# Designing a minibinder for RecX

Our target is the regulatory protein RecX from Bacillota.

Target sequence: MKNSEVYKTAVRILARRDYTRAELGQKLRIRGFSADLIAEACETLIERGFLDDQRVAQNMLSAALSKTDLGSRRLAEQLYKRLLPRAVVEEVVASFLSQADELSRATTMVERFISLGLEKAAIERKLWQKGLPAAVVRAAFSDVNLDKNTEEG

Starting binder sequence: MSKKDKKKDKKKDKIKEEMKKKRVEHLIRLAMFWFELWKEDGGDPDSKDDRKVIKELLKLAIKILQ

Predicted complex (target, then binder):
């Protein structure tokens, strides 16, 4: 019967990557499975532990925490691209902010880019692209200037 | 290379290895689930489709372990 076909298709999809529930649903819909069958299959796969939006989100959080140049705005964008619900995205970003020092990340990046000869405007664009908020970037430049004045003093 | 930089690199390598282990475990669990589905469908060892999926799962596991 066709019920096993949706599960076999889902296994092939999930073997490539640990997809979110919404991502798997889209891929199964493209393959022609009905909405009812997809919903039933996803519930079974959740019960069996093969679909877990929190696991996907926590793995992305762990990866983001291991980086030294990623800001919270970029992390949120990456989570939304994985079709994670807003509540999950907000929880992960809050956890990231409680564990990562964005100001320290930004200050380190500013110091590095200054040493490479980049001008302030270019550094600001790079940090903004990495997802660091403008207020954090401004504070990072202030920290670098304070350190410079202290060394000259 | 500073002591902080060496410690940071070692932590990064440890995280990569842990993610690799989780990925292999995921593939093993999927293969076990595939086996259950195969039995529900009558357990035909000559099914070309089932052979293809098992080959895909094994190739992915080998690639990750390399």
């Amino acid at each position: 019967m066709k019920n096993s076909e949706v599960y076999k298709t889902a296994v092939r999809i999930l073997a490539r990557r640990d997809y979110t529930r919404a991502e798997l649903g889209q891929k199964l819909r493209i393959r022609g499975f009905s909405a009812d069958l997809i919903a039933e299959a996803c519930e079974t796969l959740i019960e069996r532990g093969f679909l877990d939006d929190q696991r996907v989100a926590q793995n992305m959080l762990s990866a983001a925490l291991s980086k030294t140049d990623l800001g919270s705005r970029r992390l949120a964008e990456q989570l939304y691209k994985r079709l994670l619900p807003r509540a999950v995205v907000e929880e992960v970003v809050a956890s990231f902010l409680s564990q990562a020092d964005e100001l320290s990340r930004a200050t380190t990046m500013v110091e590095r880019f200054i040493s490479l000869g980049l001008e302030k405007a270019a550094i600001e664009r790079k940090l903004w692209q990495k997802g660091l908020p403008a207020a954090v970037v401004r504070a990072a430049f202030s920290d670098v200037n304070l350190d410079k004045n202290t060394e000259e003093g | 290379m500073s002591k902080k930089d060496k410690k940071k690199d070692k932590k990064k390598d440890k995280i990569k290895e842990e993610m690799k282990k989780k990925r292999v475990e995921h593939l093993i669990r999927l293969a076990m689930f595939w086996f259950e589905l195969w039995k529900e469908d009558g357990g035909d060892p000559d099914s070309k489709d089932d052979r293809k999926v098992i080959k895909e799962l094994l190739k992915l596991a080998i690639k990750i372990l390399q």

Every structure and binding effect we discuss is a computed prediction, and none comes from a measurement.

## 1. I15L and V53D

Under the binder swaps I15L and V53D, predicted affinity for the target holds steady. On the binder's first helix, I15 only grazes target S66, and leucine finds no lasting partner. On the second helix, V53 brushes target R12, whereas aspartate rests against that arginine and forms a salt bridge with it.

Why might an attractive charge pair bring no net gain? One possibility is that charged groups already do well in water, so pairing them at the surface earns little. The starting design remains the running best.

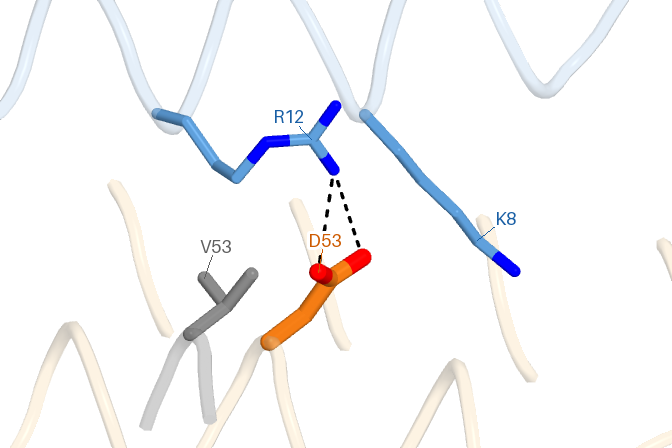
V53D is shown near target K8 and R12, with the old side chain in gray, the new one in orange and the target's residues in blue. These views use one predicted model apiece and draw its polar contacts as dashes; a bond that most other predictions lack is treated as absent in the text.

## 2. K12E and W38A

Relative to the running best, K12E with W38A gives a better predicted binder. Both sit on the first helix. Lysine at 12 has no steady contact with the target, while glutamate just reaches target S66 and K67. Position 38 has no steady contact as either tryptophan or alanine.

Removing a positive charge near target K67 could help, but such faint contacts explain little, and we cannot separate the two swaps. We carry both forward.

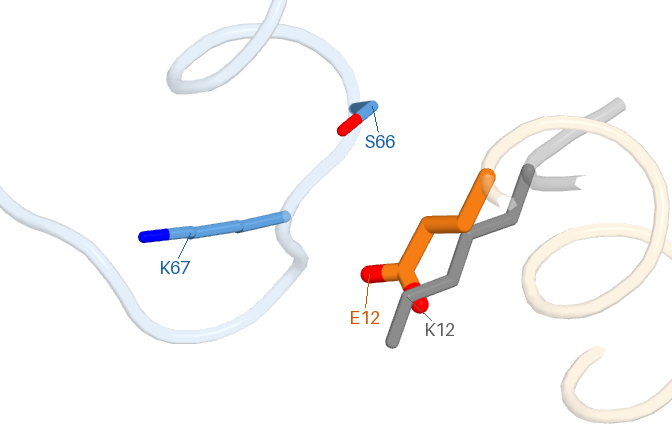
K12E is shown beside target S66 and K67.

## 3. L27W and F33W

Next come L27W and F33W, and predicted affinity worsens sharply. In the running best, binder L27 lies against target A15, and binder F33 nestles among target Y7, V11, L45, R48 and F50.

With the tryptophans in place, the binder cannot be placed reliably on the target, so we have no new contacts to interpret. A reasonable guess is that at least one of these sites cannot accommodate the larger ring. We keep the leucine and the phenylalanine.

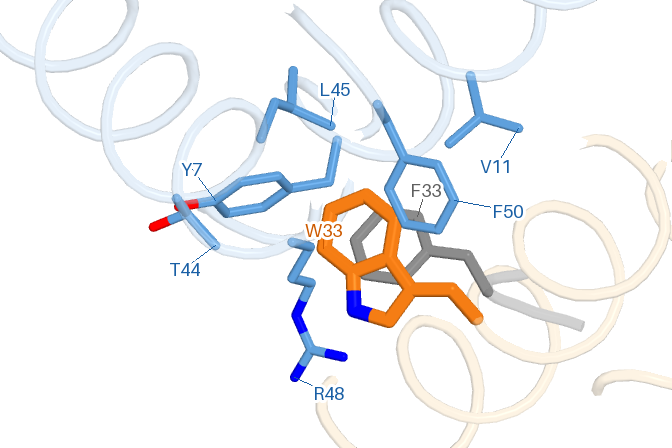
F33W is shown with target Y7, V11, T44, L45, R48 and F50.

## 4. K22Q

The binder bearing K22Q is predicted to outperform the running best. Here we have a single swap, so we can give it the credit. Lysine at this first-helix position hardly reaches target N59, while glutamine makes a hydrogen bond to it.

Glutamine and asparagine both end in amides, which can donate and accept hydrogen bonds. That match probably helps, as may the removal of a positive charge near target R55. K22Q joins the running best.

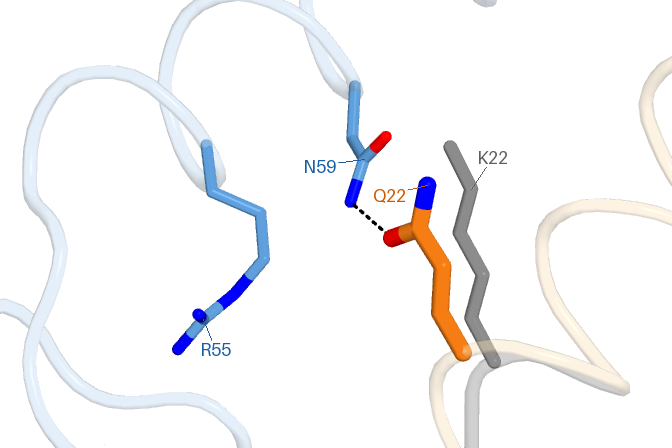
K22Q is shown with target R55 and N59.

## 5. E36K and D41M

With E36K and D41M, the modelled grip on the target is far looser than before. These swaps remove two acids from the far end of the first helix. Binder E36 forms a salt bridge with target R48, and lysine makes no steady contact in its place. Binder D41 hydrogen-bonds to target S4 and pairs with target K8, whereas methionine merely leans on target N3 and S4.

Farther away, binder M19 and Q22 lose target N59. New salt bridges from binder D49 and E56 to target R12 do not make up the difference. The original acids appear valuable, though this round cannot rank them, and we retain both.

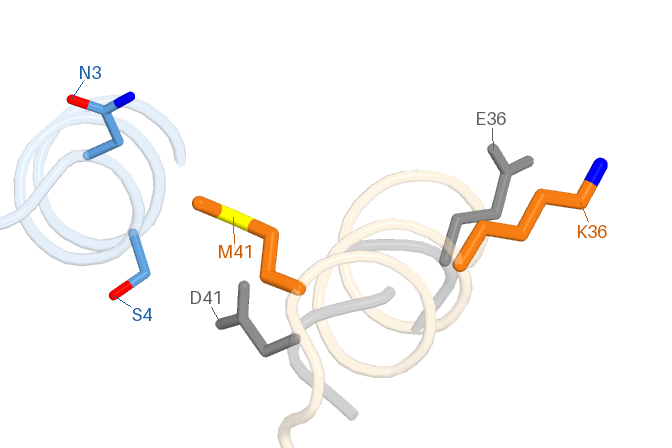
D41M and E36K are shown with target N3 and S4, with the old binder laid onto the new pose.

## 6. E12K and E36K

Under E12K and E36K, computed affinity goes down. Binder E12 by now rests against target S66, and returning to lysine gives up that contact. At 36, the salt bridge to target R48 is replaced by two positive charges close together. Several binder contacts with target M1 disappear as well.

Repulsion from target R48 is a plausible contributor, but the reversal at 12 could share the blame. The running best keeps its glutamates.

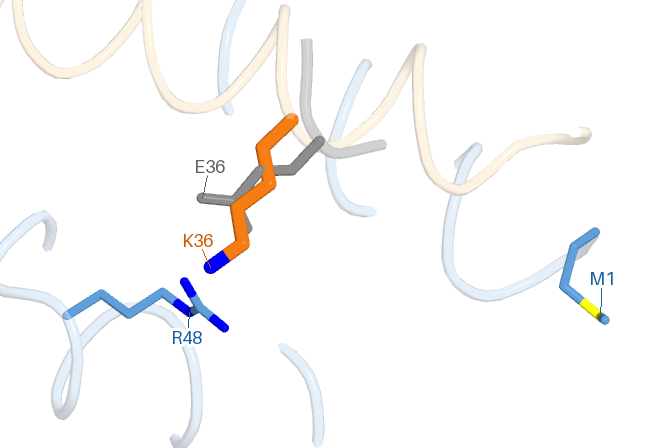
E36K is shown with target M1 and R48.

## 7. R23A

Relative to the running best, R23A gives an equivalent binder in the prediction. Binder R23 reaches from the first helix to hydrogen-bond with the backbone of target A15. Alanine is too short for that and has no steady contact, and binder F33 also loses touch with target M1.

So a hydrogen bond can look convincing and still be dispensable. Perhaps holding a long, flexible arginine in place costs about as much as the bond returns. With no gain, R23 stays.

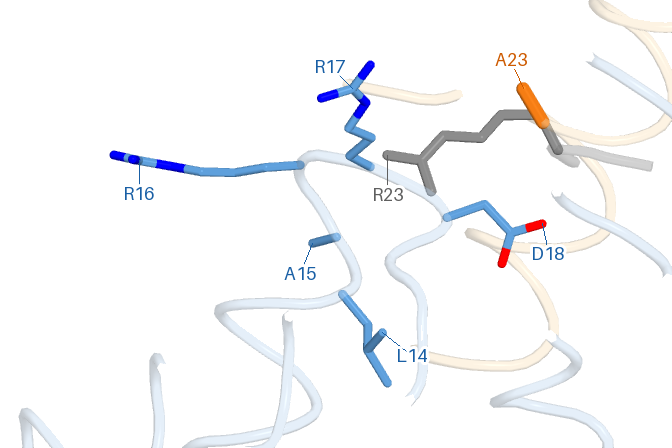
R23A is shown beside the target stretch from L14 to D18.

## 8. R23Y

Now we try R23Y, and predicted affinity is maintained. Tyrosine, with its hydroxyl group, preserves the hydrogen bond that arginine makes to the backbone of target A15.

Arginine, alanine and tyrosine differ greatly in size and charge, yet they fare alike. We can infer that binder position 23 is permissive, and we leave it as it is.

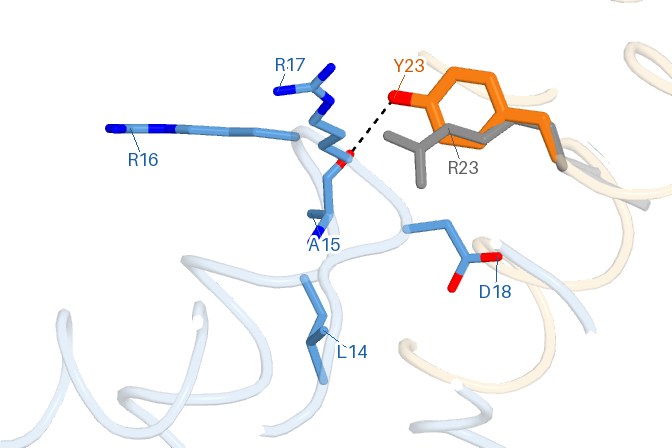
R23Y is shown with target L14, A15, R16, R17 and D18.

## 9. F33M and D41V

The binder bearing F33M and D41V is predicted to underperform the running best by a wide margin. Phenylalanine at 33 spans target M1, Y7, V11, L45, R48 and F50, while methionine reaches only target G49 and F50. Valine at 41 touches target K2 and Y7, but cannot replace the aspartate's polar bonds to target S4 and K8.

The whole pose shifts. Binder E40 picks up a salt bridge to target R48, but binder M19 and Q22 leave target N59, and binder R29 comes close to the like charge of target R55. The ring, the acid or both probably help hold the helix in register. Neither swap is kept.

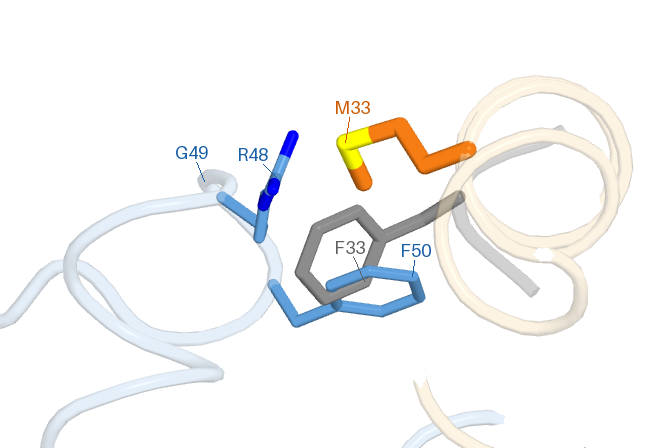
F33M is shown with target R48, G49 and F50, with the old binder laid onto the new pose.

## 10. H26R and L37K

With H26R and L37K, the predicted grip is no tighter or looser than before. In the middle of the first helix, binder H26 touches target F50 and hydrogen-bonds to target R55. Arginine finds different partners, bonding to the backbone of target L14 and lying along target R17 and D18. Binder L37 touches target M1, Y7 and K8, and lysine retains only Y7.

Binder R23 also loses its backbone bond. Gains and losses may cancel, or both positions may simply be tolerant. The running best is unchanged.

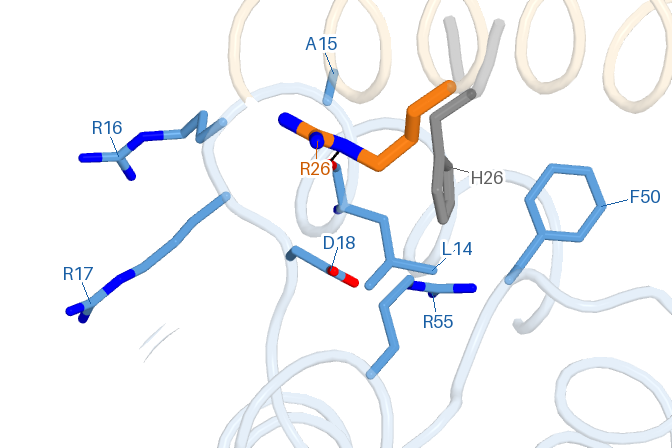
H26R is shown with target L14 through D18, F50 and R55.

## 11. E40A

Under E40A, modelled affinity holds steady. Binder E40, near the end of the first helix, hydrogen-bonds to the backbone of target M1, and alanine gives up that contact.

Chain ends are often mobile, so a bond to the target's very first residue may be worth little. That also cautions us against blaming lost M1 contacts for other outcomes. We stay with E40.

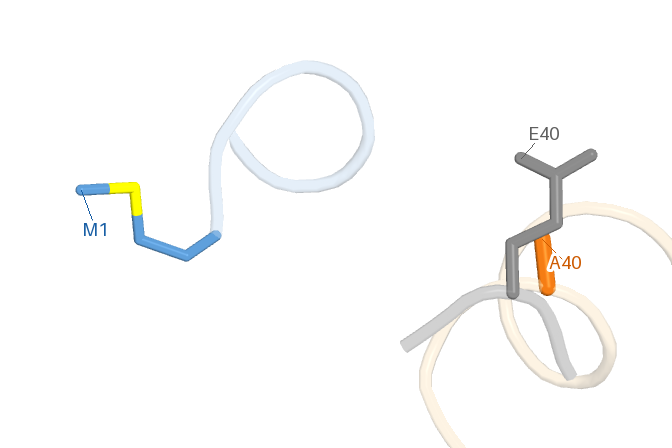
E40A is shown next to target M1.

## 12. E12N and V53E

Relative to the running best, E12N with V53E yields a binder of equivalent predicted affinity. Asparagine at 12 turns the glutamate's simple contact with target S66 into a hydrogen bond. Glutamate at 53 forms a salt bridge with target R12, which valine only brushes, and binder L57 gains a contact with target V11.

As in round 1, an acid at 53 pairs with the arginine without a net benefit. Position 12, meanwhile, does not seem to require a negative charge. We adopt neither swap.

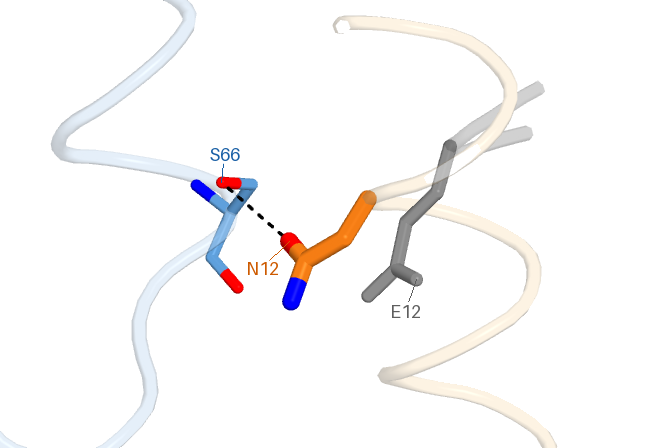
E12N is shown beside target S66.

## 13. L37I and D41R

We turn to L37I and D41R, and computed affinity worsens greatly. Isoleucine at 37 keeps the leucine's contacts with target M1 and Y7 but loses target K8. Arginine at 41 only skims target S4, giving up the aspartate's hydrogen bond there and its salt bridge to target K8. Binder W34 also parts from target R12.

Position 37 seemed to tolerate lysine earlier, so suspicion falls mainly on replacing the acid at 41 with a positive charge. That remains an inference from paired swaps. The running best stands.

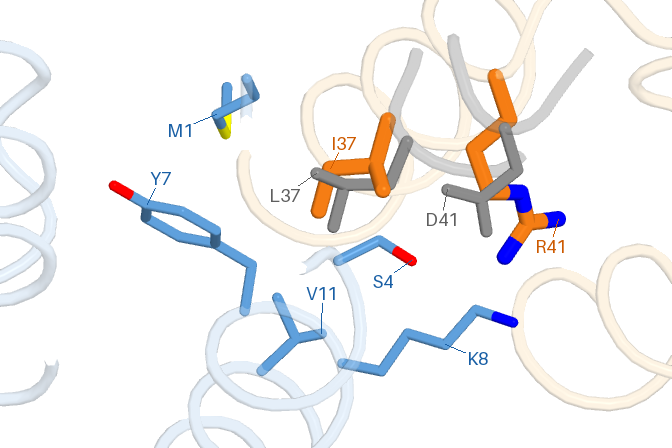
L37I and D41R are shown with target M1, S4, Y7, K8 and V11.

## 14. F33Y and L57Q

The binder bearing F33Y and L57Q is expected to underperform the running best. Tyrosine at 33 keeps target Y7, V11, R48 and F50, but loses the phenylalanine's contacts with target M1 and L45. On the second helix, glutamine at 57 still touches target A15, as leucine does.

Each swap brings a polar group to a largely nonpolar surface. Shielding such a group from water without giving it a hydrogen bond is costly, and either swap could be paying that price. We discard both.

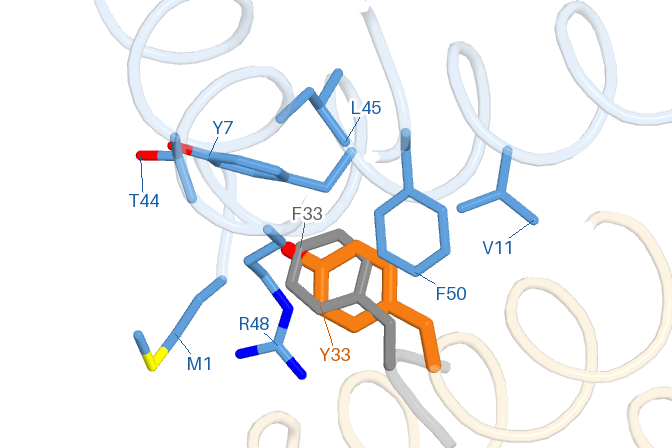
F33Y is shown among target M1, Y7, V11, T44, L45, R48 and F50.

## 15. R29S

The R29S variant's predicted grip is about the same as before. Binder R29, on the first helix, lies against target F50 and hydrogen-bonds to the backbone of target R48. Serine keeps the F50 contact and drops the bond.

As at position 23, an arginine's bond to the target backbone appears optional. Shedding a positive charge near this basic surface may offset its loss. R29 remains in the running best.

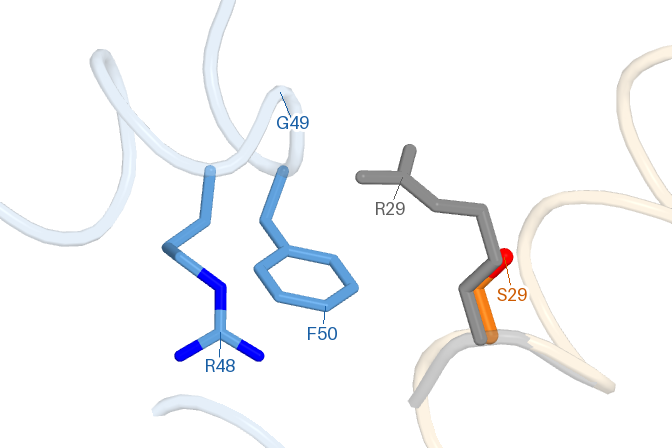
R29S is shown with target R48, G49 and F50.

## 16. L57F

Under L57F, predicted affinity goes down. Leucine on the binder's second helix touches target A15, and phenylalanine reaches both A15 and V11. Elsewhere, binder F33, L37 and E40 lose target M1.

The contacts do not readily explain this result, since the ring touches more and the M1 contacts have looked expendable. Perhaps a rigid ring fits less comfortably between binder and target than leucine does. We keep L57.

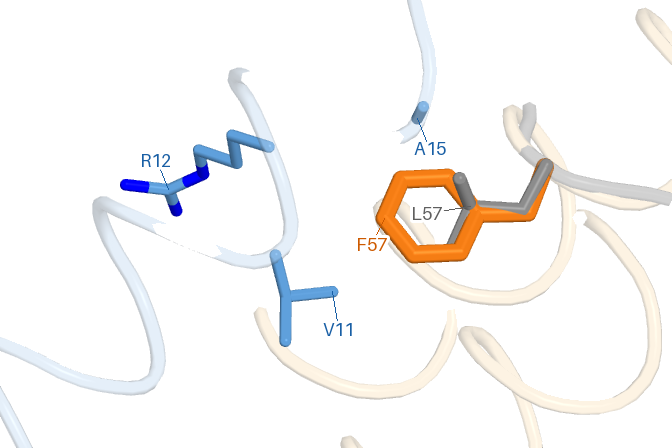
L57F is shown with target V11, R12 and A15.

## 17. I15V and H26I

Relative to the running best, I15V with H26I makes a better predicted binder. At 15, isoleucine hardly reaches target S62, while the smaller valine settles against it. At 26, isoleucine gives up the histidine's contact with target F50 and its hydrogen bond to target R55, and lies against R55 instead. Remember that an arginine has a hydrocarbon stem that a nonpolar neighbor can cover.

The surroundings adjust too. Binder Q22 gains target R55, binder R23 gains target R17, and binder L57 gains target V11. Binder L30 loses target A15, and binder F33 loses target M1 and L45. The helix may be seated better overall, though we cannot say which swap is responsible. Both are carried forward.

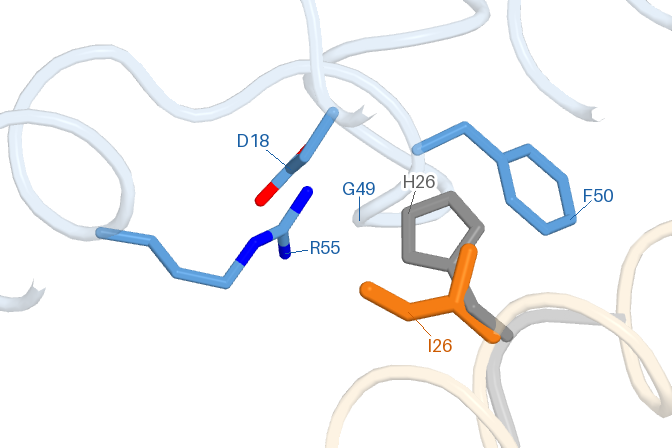
H26I is shown with target D18, G49, F50 and R55.

## 18. K8L and K21I

Next we have K8L and K21I, and modelled affinity is maintained. Near the start of the first helix, the binder's own K8 grazes target S66 and T68, and leucine makes firmer contact with T68. Binder position 21 has no steady partner as lysine or isoleucine.

Extra nonpolar surface seems to offer little at the rim of the interface or away from it. Both lysines stay.

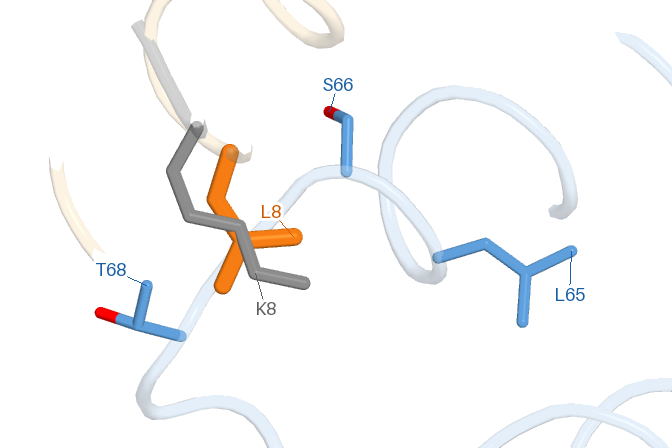
The binder's K8L is shown with target L65, S66 and T68.

## 19. D41E and G43N

The binder bearing D41E and G43N is predicted to perform like the running best. Glutamate at 41 preserves the aspartate's hydrogen bond to target S4 and its salt bridge to target K8, and also leans on S4. Position 43, in the binder's loop, has no steady target contact before or after.

Compare methionine, valine and arginine at 41, each of which accompanies a large predicted loss. Keeping the acid appears to matter more than its exact length. With no gain, neither swap is adopted.

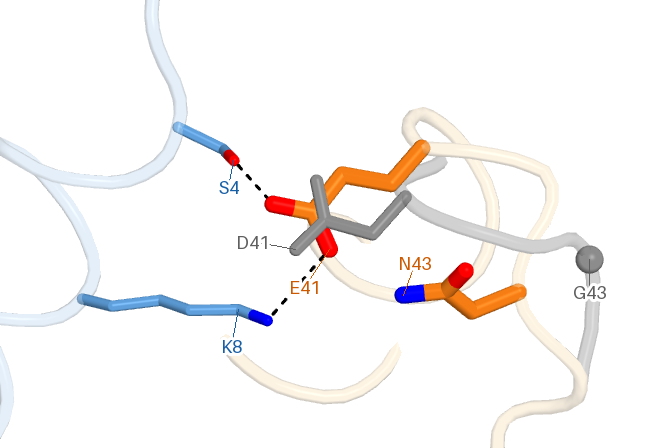
D41E and G43N are shown with target S4 and K8.

## What RecX wants from a binder

The best design overall comes from round 17 and carries K12E, I15V, K22Q, H26I and W38A. It is predicted to bind far better than the starting design, and its modelled interface is a confident one.

Final binder sequence: MSKKDKKKDKKEDKVKEEMKKQRVEILIRLAMFWFELAKEDGGDPDSKDDRKVIKELLKLAIKILQ

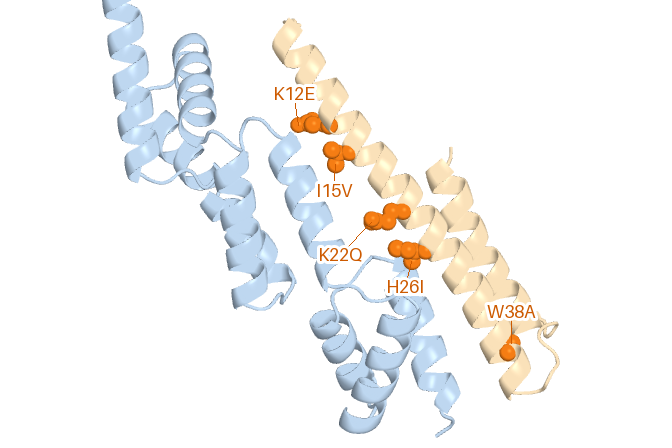
The whole final complex is shown with the target in pale blue, the binder in pale orange and the side chains that differ from the start as orange spheres.

The predictions favor a long helix with a nonpolar face, formed by binder L27, L30, F33, W34 and L37, laid across target Y7, V11, L14, A15 and F50. Binder L57 and L60 support it from the second helix. Phenylalanine is the favored choice at 33, although its alternatives are only tested alongside other swaps. Leucine is favored at 57, where phenylalanine alone lowers predicted affinity.

At one end of this face, the predictions favor acids: glutamate at binder 36 for target R48, and aspartate or glutamate at binder 41 for target S4 and K8. Toward the other end, they favor glutamine at binder 22 for target N59, the clearest gain from a single swap. As a pair, they also favor valine at binder 15 against target S62 and isoleucine at binder 26 against target R55. Glutamate or asparagine at binder 12 suits target S66.

Binder positions 23, 29 and 40 appear forgiving, and added salt bridges to target R12 bring no evident reward. What the predictions advise against is positive charge at binder 36 or 41, and extra bulk or polarity at the center of the nonpolar face.